Editing a minibinder against a CRM domain-containing protein

The target is a CRM domain-containing protein, represented by this sequence: MPINPDRKKQFRTIGHKLNPIVTIAGNGLSEGVVAELTRALDDHELIKVKLALAEREERKLVVEELAELPGVEIIQEIGKVVLLYKPNKKANPKLSNLHRN

The starting minibinder is: SDRAVLRALSPSQRRFLAEQLRRYARIFARLRGRSSPEIIARRYDLFLRRLRGYAREHGDRRFERLIERRRAEAARRPPRDPARPIRRFARLLE

The predicted pose of the binder on its target:
């Protein structure tokens, strides 16, 4: 179910202050990158990802790939940075970037 | 043959590739009619470059050569609907 616009705006505000914790480069969503993303999303629910890819079309393809990951929603894409959300009802409140979960 | 090259991959490699190919088929199906042929062709080449990277990472020179042949073919005759050749590719993993 898509996140409502008000919650999405809240997530963008929270996300603005986050540092990227995953970097995606020329190999895209390799097995290792997918595992890293999964762990980060399970822990934090909302994460910032850096797209270390010079070409715009390459970054756009990666964003499409990310949107295909189970349960993942693209909250924001600005330049070479993407904000990703995946809810985890069992997330540790100390790790989740969504303090009011 | 292309099938023989792909069937030589390990079961885990074949599972990973099948998952990736299904993902890409969905992506390209959504792009049909919504993006220019030039953008579709560029993204298809990028997809093939990703598969080449996978082949190189695993040291699989036969798989790498298969991907390069497909890249050359796509450069000469870019597919209008890449989801179709991607699905055909996936069937070779069966």
């Amino acid at each position: 179910m898509p996140i409502n616009p008000d919650r999405k705006k809240q997530f963008r505000t929270i996300g603005h202050k986050l540092n990227p914790i995953v970097t995606i480069a020329g190999n895209g969503l390799s097995e290792g990158v997918v595992a890293e993303l999964t762990r980060a999303l399970d822990d934090h629910e909302l994460i910032k990802v850096k797209l270390a890819l010079a070409e715009r079309e390459e970054r756009k393809l990666v964003v499409e790939e990310l949107a295909e990951l189970p349960g993942v929603e693209i909250i924001q894409e600005i330049g070479k940075v993407v904000l990703l959300y995946k809810p985890n009802k069992k997330a540790n409140p100390k790790l989740s970037n969504l303090h009011r979960n | 043959s292309d099938r023989a090259v792909l069937r030589a991959l390990s079961p885990s490699q074949r599972r990973f590739l099948a998952e990736q190919l299904r993902r890409y088929a969905r992506i390209f199906a959504r792009l049909r009619g919504r993006s220019s042929p030039e953008i579709i062709a560029r993204r298809y080449d990028l997809f093939l470059r990703r598969l080449r990277g996978y082949a190189r990472e695993h040291g699989d020179r036969r798989f790498e050569r298969l991907i390069e042949r497909r890249r050359a073919e796509a450069a000469r005759r870019p597919p209008r609907d890449p989801a179709r050749p991607i699905r055909r590719f996936a069937r070779l993993l069966e």

Every structure here is a computed model, and every binding outcome is a prediction rather than a measurement.

The first mutant makes Y24M and R26F in the binder's second helix. Y24 rests against the target's L61 and E65 and hydrogen-bonds to E65, while R26 forms a salt bridge with target E68. Together the edits are predicted to be very harmful, and the binder no longer settles into a reliable position. Neither replacement can keep the old polar interaction, a likely cost, though the blame cannot be divided between them.

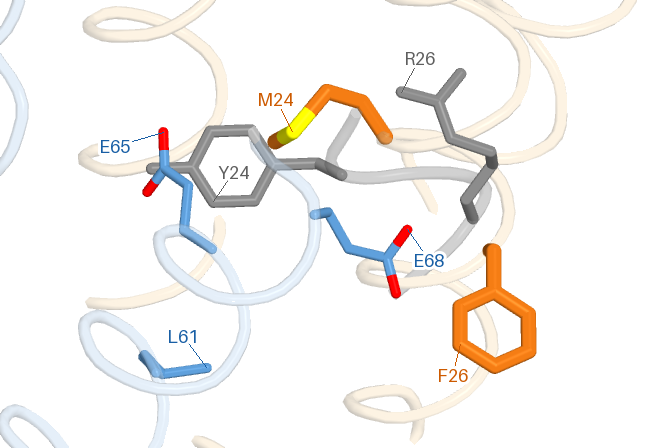
Binder edits Y24M and R26F, with old side chains in gray, new ones in orange and target residues L61, E65 and E68 in blue. Each close-up shows one of several predicted models, with close polar atoms joined by dashes; the text goes by what most predictions agree on, which may be fewer bonds.

With the starting design still the incumbent, or best so far, F16H changes a second-helix ring that lies against target E31. This edit is predicted to do great harm, leaving the binder's placement uncertain. Histidine is smaller and more polar than phenylalanine, so the site may need a broad hydrophobic surface.

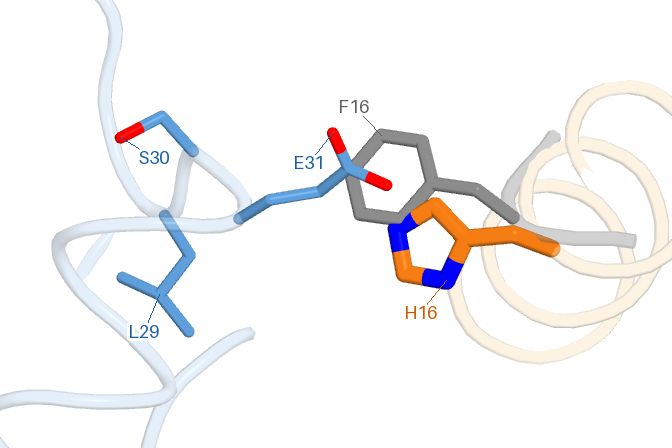
F16H overlaid on the earlier design's pose, beside target L29, S30 and E31.

Next come R30E and L46A. R30, on the second helix, forms salt bridges with target E64 and E68, and L46, on the third, leans on target E57 and E58. The combination is predicted to be very harmful, and no dependable complex emerges. A negative charge facing glutamates and a gap where leucine sat could each contribute.

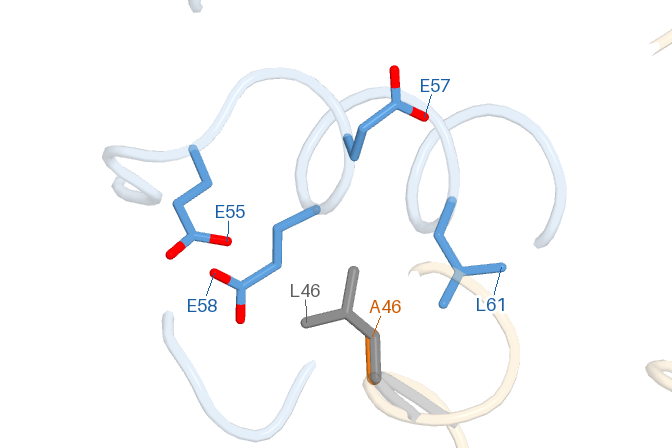
L46A superimposed on the earlier design's pose, near target E55, E57, E58 and L61.

L46R alone swaps that same leucine, beside target E57 and E58, for arginine. The prediction is of severe harm, again with no trustworthy pose. A positive charge might seem suited to these acidic neighbors, but the position probably needs compact hydrophobic packing instead.

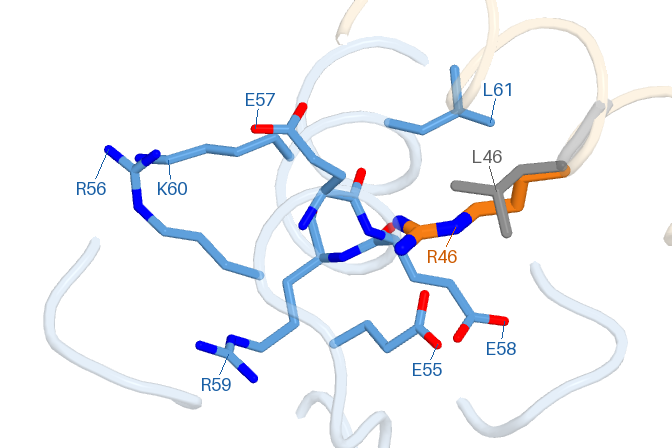
L46R placed on the earlier design's pose, along the target stretch from E55 to L61.

Another mutant pairs R42K with L46I in the third helix. R42 makes a salt bridge with target E55 and touches E57, and L46 sits against target E57 and E58. The pair is predicted to be helpful, and this mutant becomes the incumbent. K42 keeps the arginine's contacts, while I46 keeps the leucine's and also reaches target L61. Nearby, binder R43 gains packing against target E57, and binder R49 a salt bridge to E58. Isoleucine's branching may fit the surface better, although neither edit is tested alone.

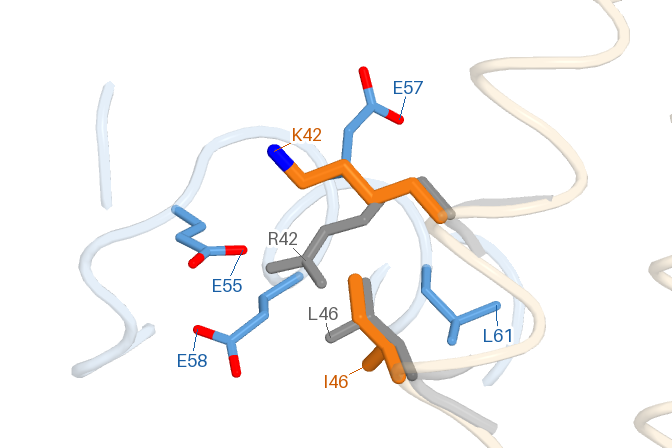
L46I and R42K with target E55, E57, E58 and L61.

R30K and R43Q alter the binder arginine that bridges to target E64 and E68 and the third-helix arginine that lies along target E57 and pairs with its charge. This mutant is predicted to be harmful. K30 holds only E68, Q43 merely grazes the target, and binder R26 loses its packing against E68. Weaker charge pairing at either site could account for the result.

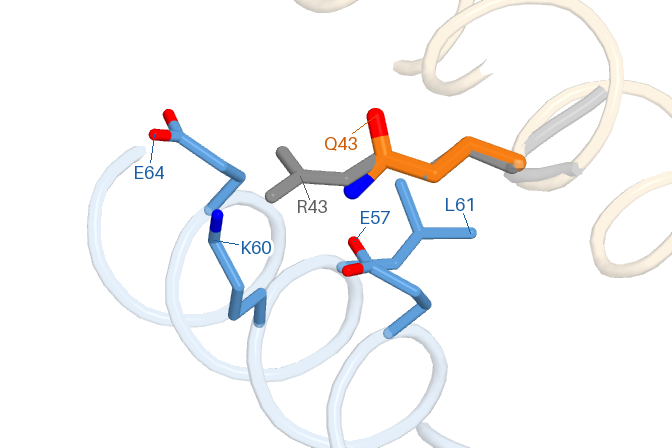
R43Q beside target E57, K60, L61 and E64.

R50Q replaces a third-helix arginine that hydrogen-bonds to the backbone of target G26, rests on N27 and G28 in the same loop, and forms a salt bridge with E65. Harm is predicted here. Of those contacts, Q50 retains just the packing against N27. New hydrogen bonds, from binder Q20 to target E65 and from binder E57 to target N27, apparently do not make up the difference.

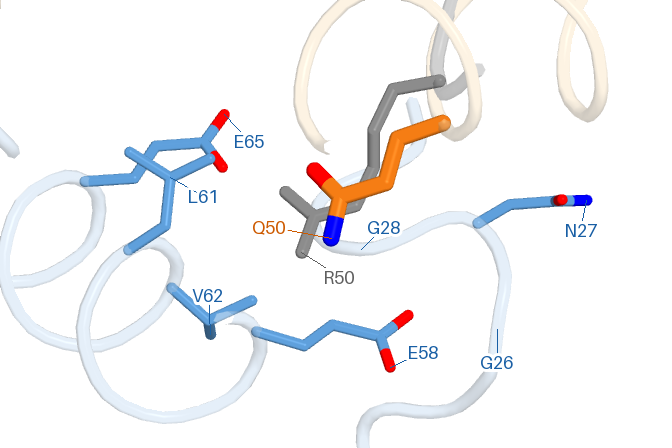
R50Q with the target's G26 to G28 loop, E58, L61, V62 and E65.

Also in the third helix, I39H and R49Y change an isoleucine that only brushes target E57 and an arginine that bridges to target E55 and E58. They are predicted to be very harmful. H39 now sits against E57 and binder R34 pairs with target E64, but Y49 finds no lasting partner. The lost R49 salt bridges are a plausible cause, though I39H may share the responsibility.

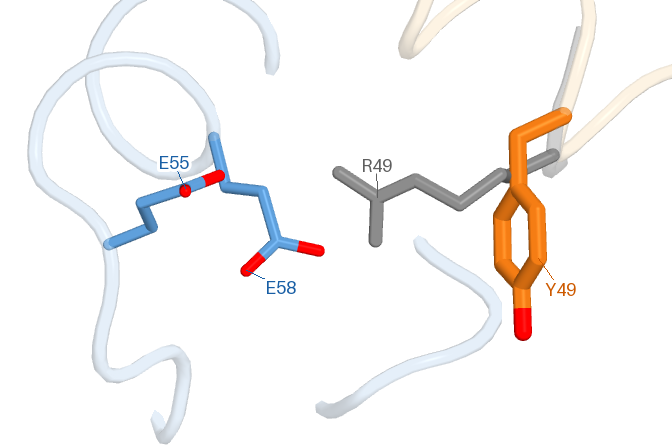
R49Y next to target E55 and E58.

Y24R and R43Y trade residue types between the helices. The binder's Y24 contacts target L61 and E65, and its R43 pairs with target E57. The exchange is predicted to be strongly harmful. R24 forms a salt bridge with E65 but leaves L61, while Y43 lies against E57 and L61 with no charge to offer. Binder Q20 also loses its hydrogen bond to the backbone of target L29. Ring and charge seem not to be interchangeable across these sites.

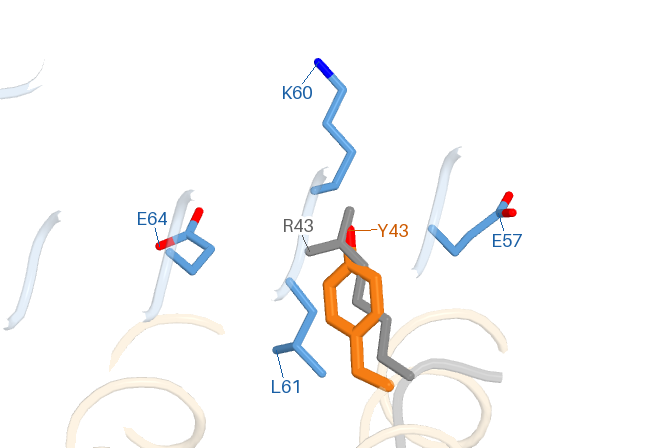
R43Y among target E57, K60, L61 and E64.

R43A edits only the arginine that packs and pairs with target E57. By itself, it is predicted to be very harmful. A43 hardly reaches the target, and although some contacts appear elsewhere, binder F16, Q20 and R49 lose theirs with target E31, L29 and E55, respectively. Such scattered changes suggest that R43 helps hold the whole binder in register.

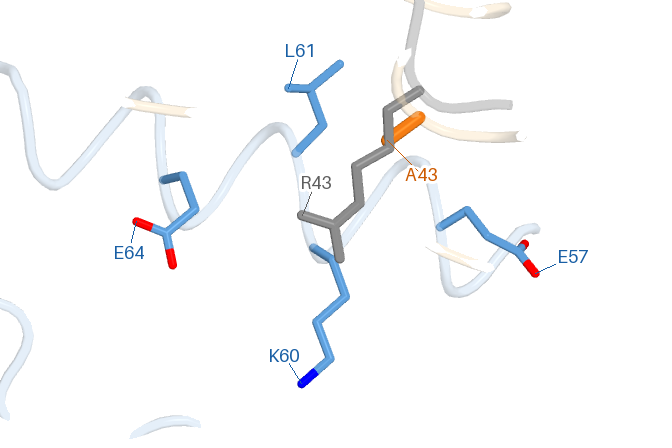
R43A facing target E57, K60, L61 and E64.

R43E reverses the charge opposite target E57, and its companion H58F changes a third-helix histidine that skims target E31. Severe harm is predicted for this mutant. E43 still touches E57, but the salt bridge is gone, and F58 makes no stable contact. Repulsion between the glutamates is a likely factor, in keeping with the other replacements of R43, while the share due to H58F is unknown.

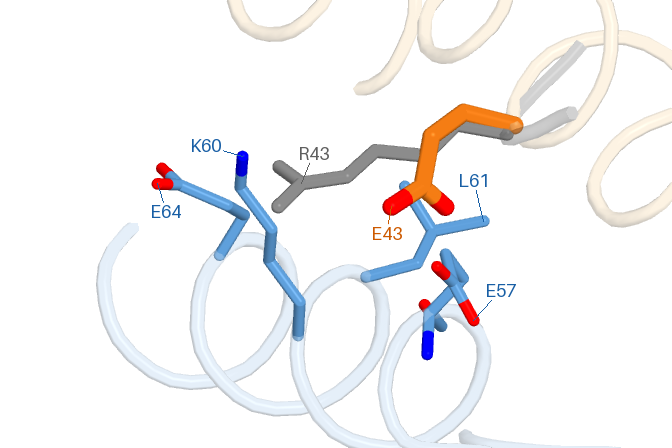
R43E shown with target E57, K60, L61 and E64.

The next mutant combines R50L and P85V. Binder R50 engages the target's G26 to G28 loop and E65, whereas P85, in the fifth helix, has no persistent target contact. These edits are predicted to be helpful, and both pass into the new incumbent. L50 lightly touches the loop and target E58, L61 and V62, and V85 stays off the interface. Binder Q20 and R23 now bond with target E65, and F16 reaches target V34, though R49 lets go of E58. Leucine may suit the hydrophobic L61 and V62 better than glutamine does, with other residues taking over E65, but an indirect effect of P85V is also possible.

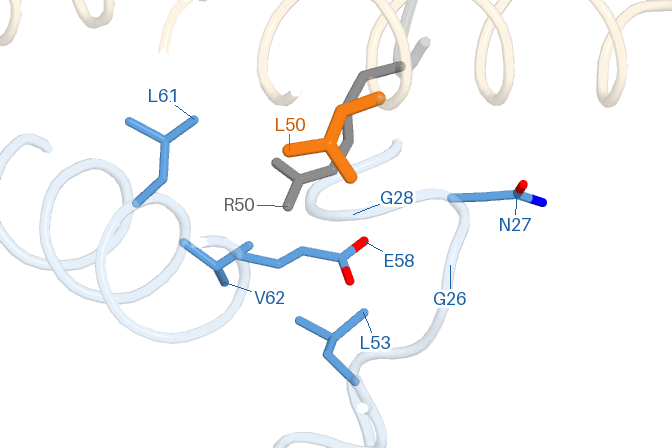
R50L near the target's G26 to G28 loop, L53, E58, L61 and V62.

L31R changes a second-helix leucine that has no regular contact with the target. The edit is predicted to be helpful and joins the incumbent. R31 forms a salt bridge with target E64, which binder R30 gives up, and binder R43 no longer sits close to the like charge of target K60. Position 31 may simply offer a better angle on E64.

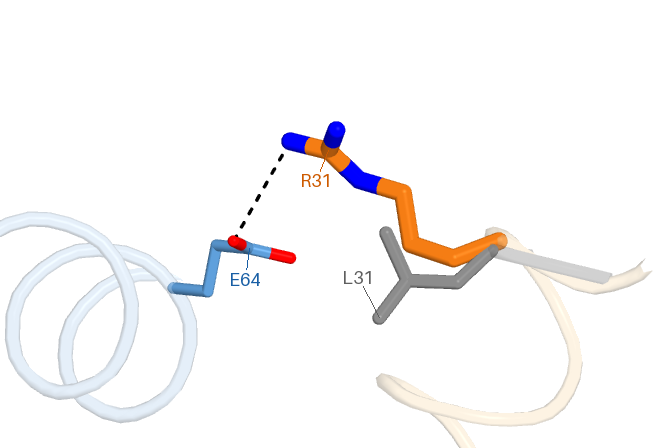
L31R and target E64.

Q20M replaces the second-helix glutamine that hydrogen-bonds to target E65 and to the backbone of target L29. It is predicted to be harmless, with no real gain, so the incumbent stays. M20 makes only glancing contact with those residues, which suggests that the hydrogen bonds add little net benefit, perhaps because water serves their partners about as well.

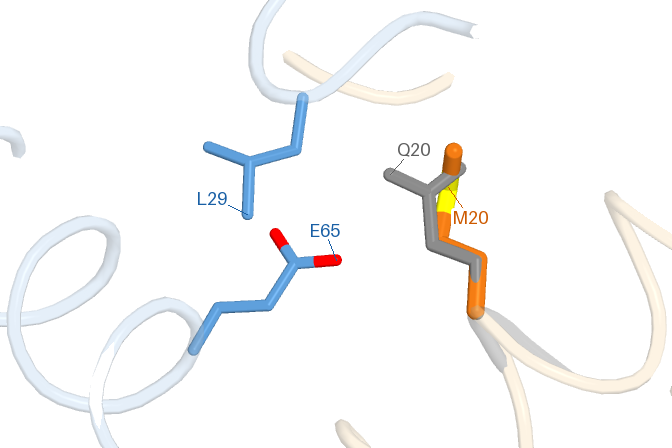
Q20M beside target L29 and E65.

H58K alters the binder histidine that by now hydrogen-bonds to target E31. The predicted effect is neutral, and the edit is not kept. K58 makes a salt bridge with E31, while binder R26 loses packing against target E68. Exchanging one polar contact for another seems to be a roughly even trade here.

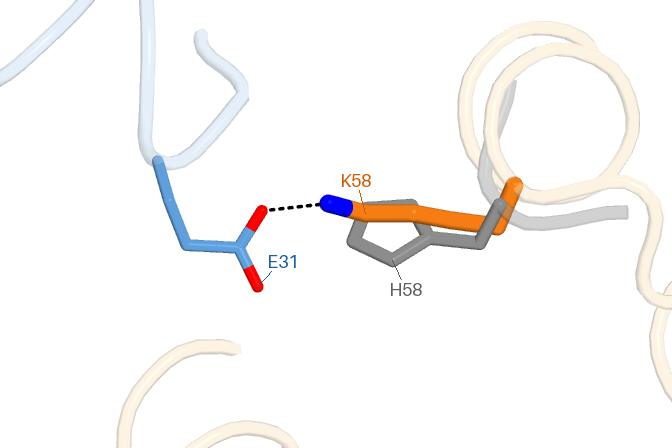
H58K opposite target E31.

Y24R, this time alone, replaces the tyrosine that lies across target L61 and E65 and hydrogen-bonds to E65. The mutant is predicted to be very harmful. R24 packs and pairs with E65 but misses L61, and binder Q20 and R23 lose contacts with E65. The ring's fit against L61 probably matters more than an added charge.

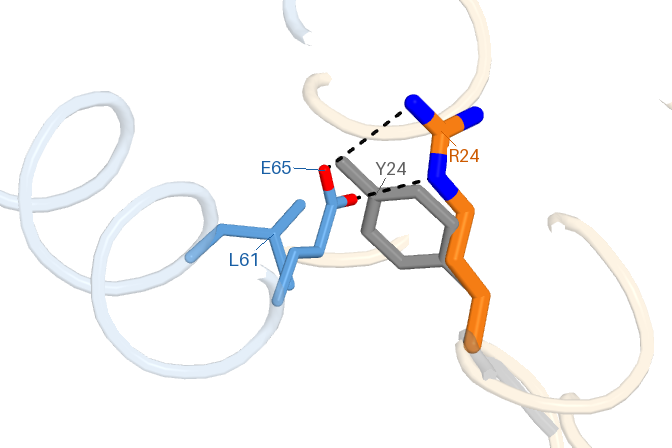
Y24R with target L61 and E65.

I46H puts histidine in place of the binder isoleucine nestled against target E57, E58 and L61. It is predicted to be highly harmful, and the model gives no convincing placement from which to read contacts. As with arginine earlier, a polar side chain seems ill suited to a site that favors leucine or isoleucine.

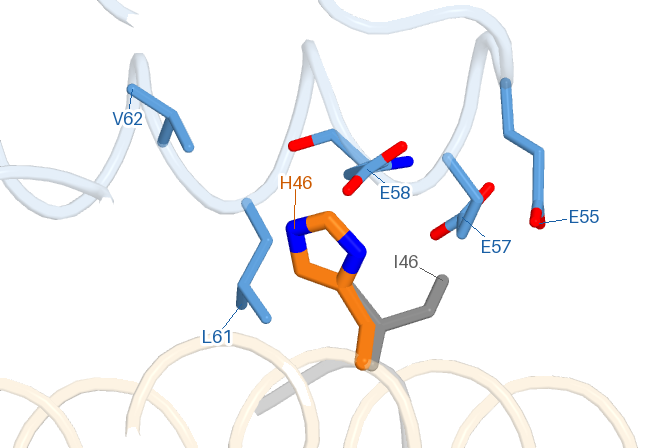
I46H overlaid on the earlier design's pose, near target E55, E57, E58, L61 and V62.

The best design overall carries L31R, R42K, L46I, R50L and P85V. It is predicted to be far better than the start, and its interface is modeled with confidence. Its sequence is: SDRAVLRALSPSQRRFLAEQLRRYARIFARRRGRSSPEIIAKRYDIFLRLLRGYAREHGDRRFERLIERRRAEAARRPPRDPARVIRRFARLLE

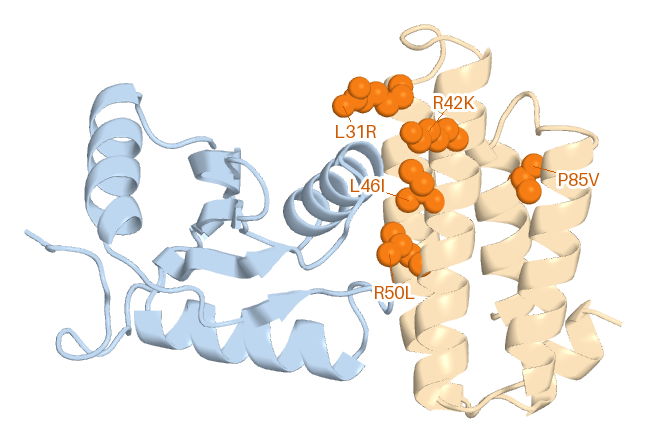
The whole final complex, with the target in pale blue, the binder in pale orange and side chains that differ from the start as orange spheres.

Against this target, the predictions favor hydrophobic packing around its L61 and V62, surrounded by positive charges that meet its glutamates. The packing calls for tyrosine at binder position 24 and a branched aliphatic residue at 46, probably with leucine at 50, which rests on V62 in the final model. Phenylalanine is preferred to histidine at 16, where it covers target S30, E31 and V34.

Among the binder's charges, single edits support R43, facing target E57, and R31, facing E64. R26 and R30 opposite target E68, and R49 opposite E55, also look worth keeping, though that evidence comes from paired edits. Binder positions 20 and 58 each tolerate a substitution. The predictions argue against removing the charge at 43, placing acidic residues opposite the target's glutamates, and putting charged or strongly polar side chains at 24 or 46, even where a new salt bridge is within reach.